Researcher: What is the starting design, and how does it sit on the target?

Modeller: It is an 83-residue minibinder with no reliably predicted position on its target, ribonuclease H from an unclassified Bdellovibrionales bacterium. All structures and binding verdicts here come from computation, not experiment.

Researcher: These are the sequences.

Target: MQRPNTFFVFSDGACRGNPGPGAWGTVIQNSNEKVMATLSGIEFQTTNNQMELLGAINGLKELSKLLTKNLKNAEIYIYSDSKYLVEGISKWLPSWKKRNWKKADNKAPENLALWQSLDQLNSVFKTVHFNWIKGHAGHPQNEYCDQLANDALNDAGC

Starting binder: QDSIQEIEIPLNPDDDSNEKITIIEEKKNGKVRYRLYGVSIKKMKIFAKIFKKAMEVLKKGGDINAAAAVVADVIADAAADAQ

Computed backbone of the complex, before any changes:
């Protein structure tokens, strides 16, 4: 294994209504493209942005459990088609933290608790890189996460 | 008052597959939200049955412990049917 401390997280969210029933799918792989875990989850009254956040959050949570005491050596690459997630972590989150978790208009950010969870999880690894990918553009892992999310909704009768 | 509770239920007691169901109950401002998800699920038919049965209990006013009990019952029934 060329990069034994490098891991990949792919996630995608789906929501049938906004708000409405939603799901997320997440796949974790090592640097040899071996699947370490697959996850999916459902929430009955949610939004697409919340599902995108939860997919990343639960991916990082599961990875932290799998790696145990090797967390501070781990480099994580997260791939998502959610500009909300990727722009939020790179642009908005640093500004919110500087302003004591307030937006420029002095109001709390939407989904504050989820962003705070993501920020905490982001800090337990050596580095987490968030990379945007174009949805429905032939990315096999992203398409699989989309399928996991939609299968979860279909299986629940949504 | 406000609370968050989490219950994890393994699908396989031997834990070779690392398949598990997680139920999260969040109570906030008098409202209750439930999240249910599976980790490393290989038996999607059992997951669908678990989700459906847990939902029936929660829609009828059950709590996280009632939902967890139903999940455990579905897992036990599936194991007995395999005999």
């Amino acid at each position: 294994m060329q990069r034994p401390n490098t891991f990949f997280v792919f996630s995608d969210g789906a929501c049938r209504g906004n708000p409405g029933p939603g799901a997320w799918g997440t796949v974790i792989q090592n640097s040899n493209e071996k699947v370490m875990a697959t996850l999916s989850g459902i929430e009955f009254q949610t939004t697409n942005n919340q599902m995108e956040l939860l997919g990343a959050i639960n991916g990082l949570k599961e990875l932290s459990k799998l790696l145990t005491k090797n967390l501070k050596n781990a480099e994580i690459y997260i791939y998502s088609d959610s500009k909300y997630l990727v722009e939020g972590i790179s642009k908005w989150l640093p500004s919110w933290k500087k302003r004591n978790w307030k937006k420029a208009d002095n109001k709390a950010p939407e989904n504050l608790a989820l962003w705070q969870s993501l920020d905490q999880l982001n800090s337990v690894f050596k580095t987490v890189h968030f990379n945007w990918i174009k949805g429905h553009a032939g990315h096999p892992q992203n398409e699989y996460c989309d399928q996991l999310a939609n299968d979860a909704l279909n299986d629940a009768g949504c | 008052q406000d609370s968050i509770q989490e219950i994890e239920i393994p699908l396989n007691p031997d834990d070779d597959s690392n398949e598990k169901i997680t139920i999260i109950e969040e109570k906030k401002n008098g409202k209750v939200r439930y999240r249910l998800y599976g980790v490393s699920i290989k038996k999607m038919k059992i997951f669908a049955k678990i989700f459906k049965k847990a939902m029936e209990v929660l829609k009828k006013g059950g709590d996280i412990n009632a939902a967890a009990a139903v999940v455990a019952d579905v897992i036990a029934d599936a194991a007995a049917d395999a005999q």

What does M55Y do?

Modeller: It gives a better predicted binder and becomes the baseline. The design now has a defined placement, with Y55, in the binder's helix, lying against target F44 and A156. A broad aromatic ring probably suits that nonpolar patch better than flexible methionine.

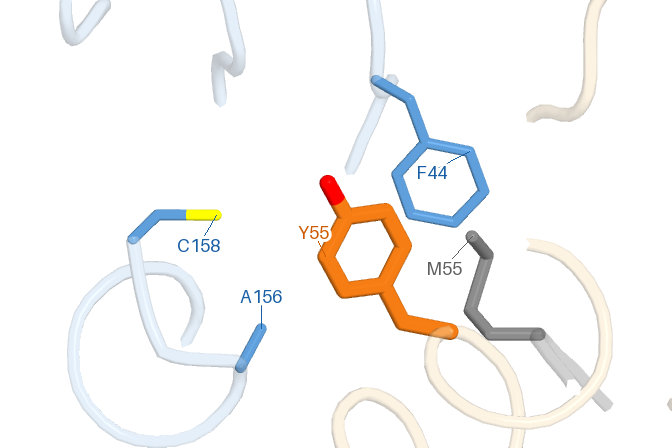
M55Y beside target F44, A156 and C158, with the old side chain gray, the new one orange and target residues blue. The close-ups each come from a single predicted structure, whose polar contacts are dashed; the description keeps to bonds found in a majority of the models.

Researcher: And N18T/R33K/L36Y/Y55I on that baseline?

Modeller: The modelled interface deteriorates, and the placement becomes uncertain. Binder N18 only grazes the target, but on the binder's third strand, R33 forms a salt bridge with target E43 and L36 makes a backbone hydrogen bond with target I42. The Y55 ring goes too, so no single replacement can be blamed.

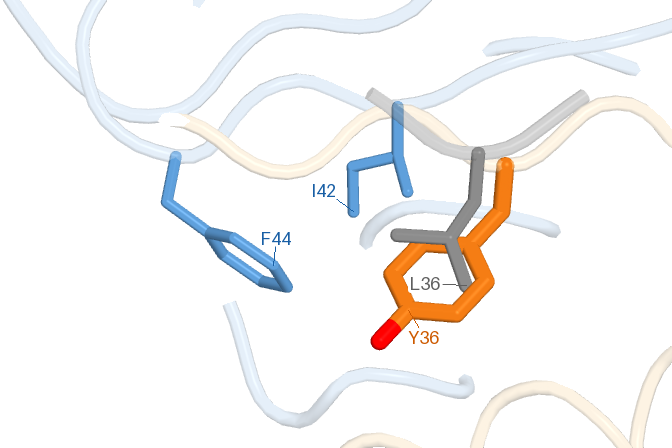
L36Y with target I42 and F44.

Researcher: What about L36R/K52F?

Modeller: That is a far poorer predicted binder, with no dependable placement. Binder K52, in the helix, merely brushes target D155 and A156, while L36 rests against target F44. Putting a charge by that ring may be costly, as may removing one near the aspartate.

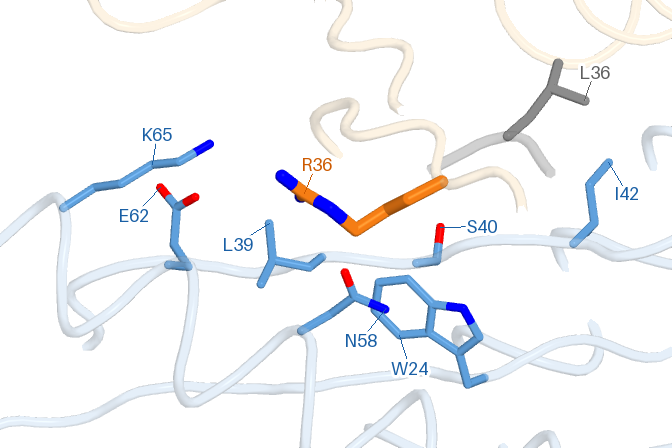
L36R with target W24, L39, S40, I42, N58, E62 and K65.

Researcher: How does Y34F/Y37E/V39K/A48R fare?

Modeller: The modelled interface improves, and all four enter the baseline. In the helix, R48 forms salt bridges with target D151 and D155, where alanine only touches D155. On the strand, F34 settles against target F44, which the tyrosine only skims. E37 keeps the contact with target W24, and K39 keeps target L39, though it sits near the positive target K65. Binder R33 also gains a hydrogen bond to target Q50, and binder I41 a backbone one with target T38. Matching the acidic patch plausibly helps, but the credit is shared.

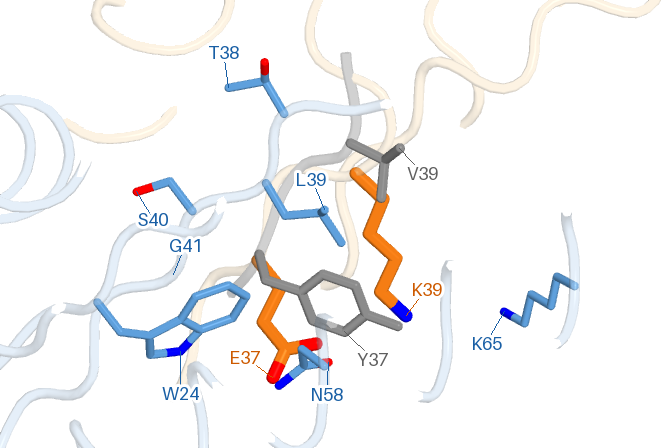
Y37E and V39K with target W24, T38, L39, S40, G41, N58 and K65.

Researcher: What happens with R35F/L36Q/I41F/R48F?

Modeller: The modelled interface deteriorates sharply, and the binder shifts. F48 touches a broad area of the target but cannot keep arginine's salt bridges. Q36 loses the backbone bond to target I42, and F41, in the loop after the strand, loses the one to target T38. F35 still lies against target E43. The new nonpolar contacts seem not to repay the lost polar ones.

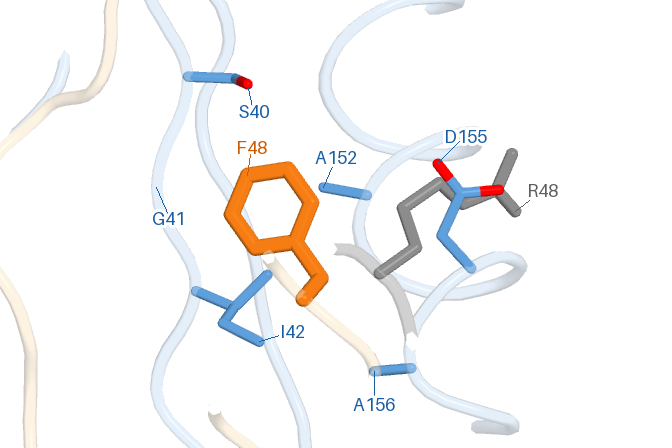
R48F, with the old binder laid onto the new pose, among target S40, G41, I42, A152, D155 and A156.

Researcher: And F51L/K52R, both in the helix?

Modeller: Predicted binding is much poorer, and the binder has no clear position. In the baseline, F51 lies on target S40 and A152, and K52 against target D155. Arginine preserves the charge, so I suspect the lost ring, although this pair cannot establish that.

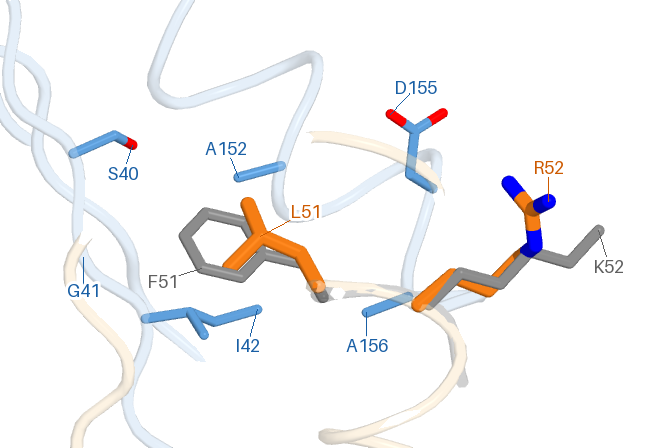
F51L and K52R with target S40, G41, I42, A152, D155 and A156.

Researcher: What does R33K/L36Y/F51Y/Y55N give?

Modeller: A far poorer predicted binder, again without a trustworthy placement. It alters R33's partnership with target E43 and Q50, enlarges residue 36 beside target I42, and adds a hydroxyl to F51. Small, polar asparagine is also unlikely to cover target I42, F44, A156 and C158 as Y55 does. Any of these could contribute.

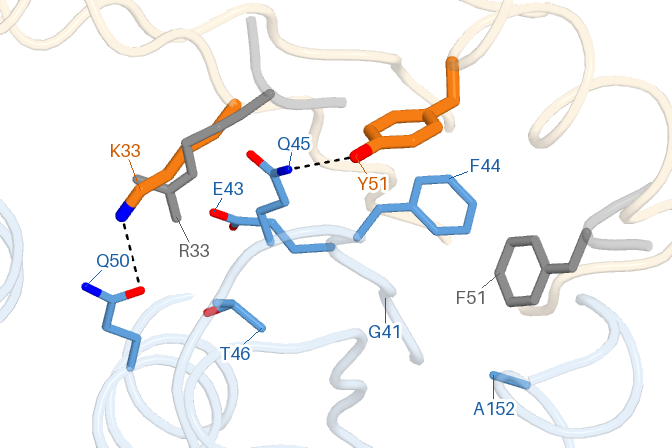
R33K and F51Y with target G41, E43, F44, Q45, T46, Q50 and A152.

Researcher: What about I41N alone?

Modeller: The modelled interface deteriorates greatly, leaving the placement unresolved. In this baseline, binder I41 nestles against target T38, L39 and S40 and bonds to T38 through the backbone. With the loop seated this way, isoleucine's nonpolar bulk may be what holds it down.

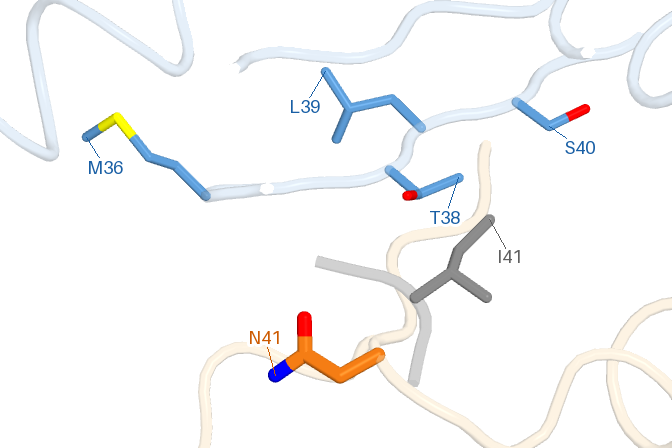
I41N with target M36, T38, L39 and S40.

Researcher: And E56K?

Modeller: It makes a poorer predicted binder. Neither side chain at this helix position keeps in touch with the target, yet binder R48 loses its salt bridge with target D151. The effect appears indirect, and the contacts don't reveal its cause.

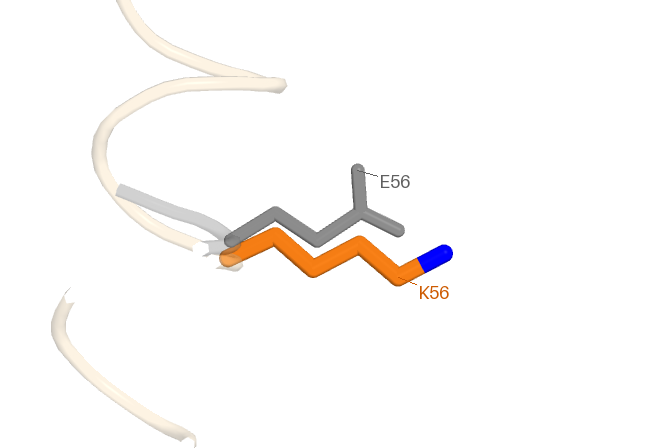
E56K, with no target residue close enough to draw.

Researcher: How does F47I/K52R do?

Modeller: This variant is a better predicted binder and becomes the baseline. Helix residue 47 stays clear of the target either way, while R52 extends lysine's contact with target D155 to A156. Binder K39 gains a salt bridge with target E62. Meanwhile, binder R33 loses its bond to target Q50, F34 its contact with target F44, and I41 its backbone bond with target T38. Neither replacement is isolated, but R52 is evidently tolerated, which strengthens the earlier suspicion of F51L.

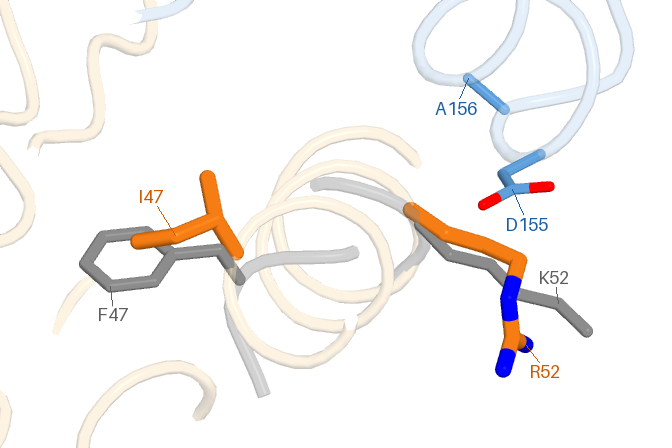
K52R and F47I with target D155 and A156.

Researcher: What does M44S change?

Modeller: The modelled interface holds about level, so the baseline keeps methionine. Serine gives up this helix residue's contacts with target T38 and L148. New hydrogen bonds, from binder I41 to target T38 and binder K43 to target Y144, may compensate.

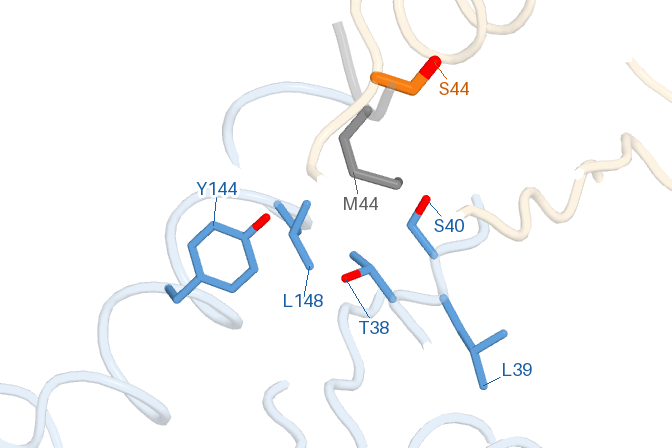
M44S with target T38, L39, S40, Y144 and L148.

Researcher: And R33L/L36W/R48E/Y55H?

Modeller: That yields a far poorer predicted binder with no settled position. It removes the arginines paired with target E43 and D155, and glutamate at 48 would probably be repelled by the target's aspartates. It also puts a bulky ring beside target I42 and a smaller, more polar one at target F44. The individual costs can't be separated.

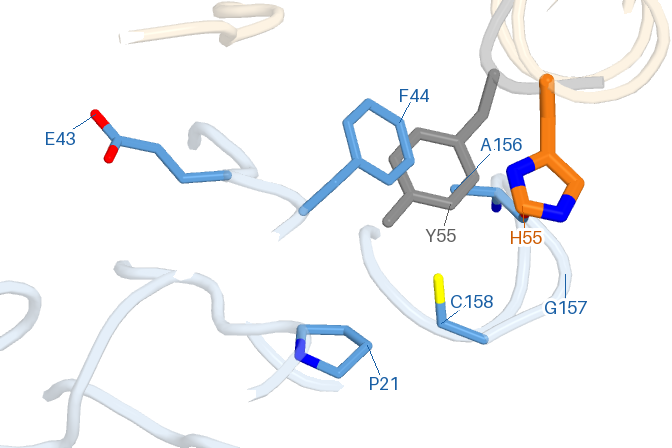
Y55H with target P21, E43, F44, A156, G157 and C158.

Researcher: What does I41N do on the current baseline?

Modeller: Here the modelled interface improves, and N41 is carried forward. After F47I/K52R, binder I41 only brushes target M36, A37 and T38. Asparagine lies against A37 and hydrogen-bonds to T38, including its backbone, while binder M44 gains contact with target L39 and S40. The likely reason for the reversal is that isoleucine now has little packing to lose, so the amide's bonds are a net gain.

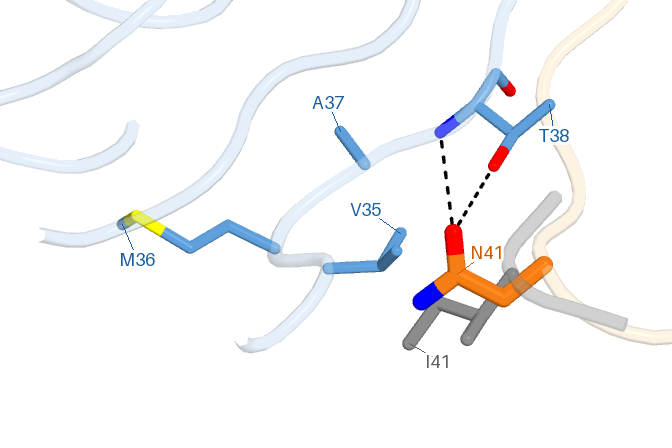
I41N with target V35, M36, A37 and T38.

Researcher: What about R33M/F51L?

Modeller: Predicted binding becomes far poorer. Binder M33 still touches target E43 but cannot form the salt bridge. L51 has no lasting hold on the target, whereas phenylalanine covers target S40, G41, I42 and A152. Binder N41's bonds to target T38 vanish too. Leucine may be too short to reach this surface, though the lost charge could matter as well.

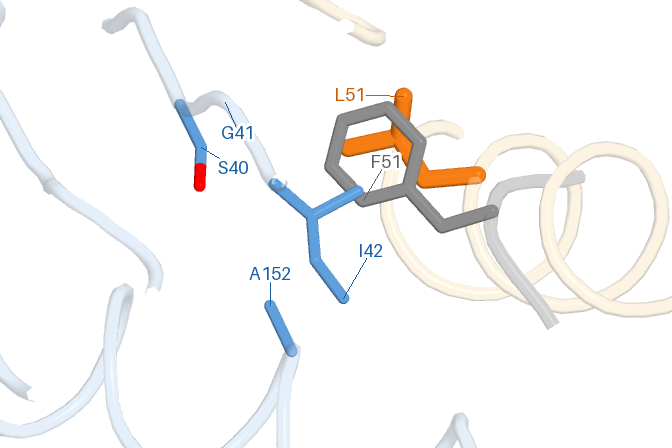
F51L with target S40, G41, I42 and A152.

Researcher: And L36Y by itself?

Modeller: The modelled interface deteriorates severely. Binder Y36 keeps the backbone bond to target I42 but loses leucine's snug contact with it. The binder shifts, and its K39 comes away from target L39 and E62. The ring is probably too bulky here, which may also contribute to the earlier results with L36Y.

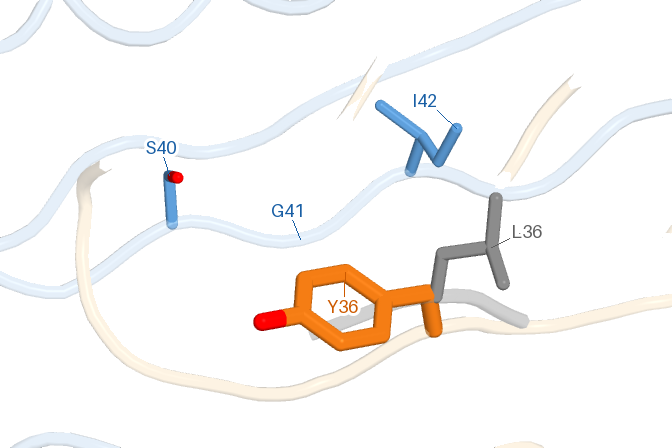
L36Y with target S40, G41 and I42.

Researcher: Which design comes out best overall?

Modeller: The one carrying Y34F/Y37E/V39K/I41N/F47I/A48R/K52R/M55Y. It is a far better predicted binder than the start, with a confidently modelled interface.

Final binder: QDSIQEIEIPLNPDDDSNEKITIIEEKKNGKVRFRLEGKSNKKMKIIRKIFRKAYEVLKKGGDINAAAAVVADVIADAAADAQ

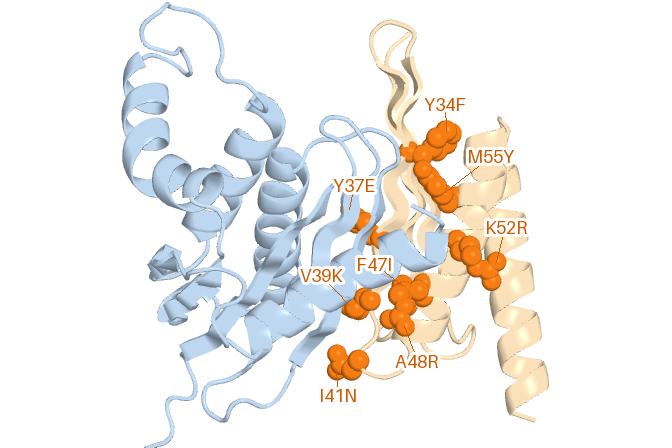
The final complex, with the target pale blue, the binder pale orange and side chains that differ from the start as orange spheres.

Researcher: What does this target want from a binder?

Modeller: The predictions favor a strand paired edge to edge with the target's, with a helix alongside. Binder L36, G38 and S40 make backbone bonds with target I42, S40 and T38, respectively. Leucine suits position 36, and every variant with a larger or polar residue there fares worse.

In the helix, they favor aromatic rings: F51 over target S40 through I42 and A152, and Y55 against target F44, A156 and C158. Positive side chains meet the target's acids, with R33 at E43, K39 at E62, and R48 and R52 near D155, though several of these are tested only in combination. Binder position 41 prefers asparagine only in the baseline where isoleucine has lost its packing, and M44 can give way to serine in the one setting tried.

The predictions argue against shrinking those rings, removing or reversing those charges, and assuming that a residue away from the target, such as binder E56, is free to change.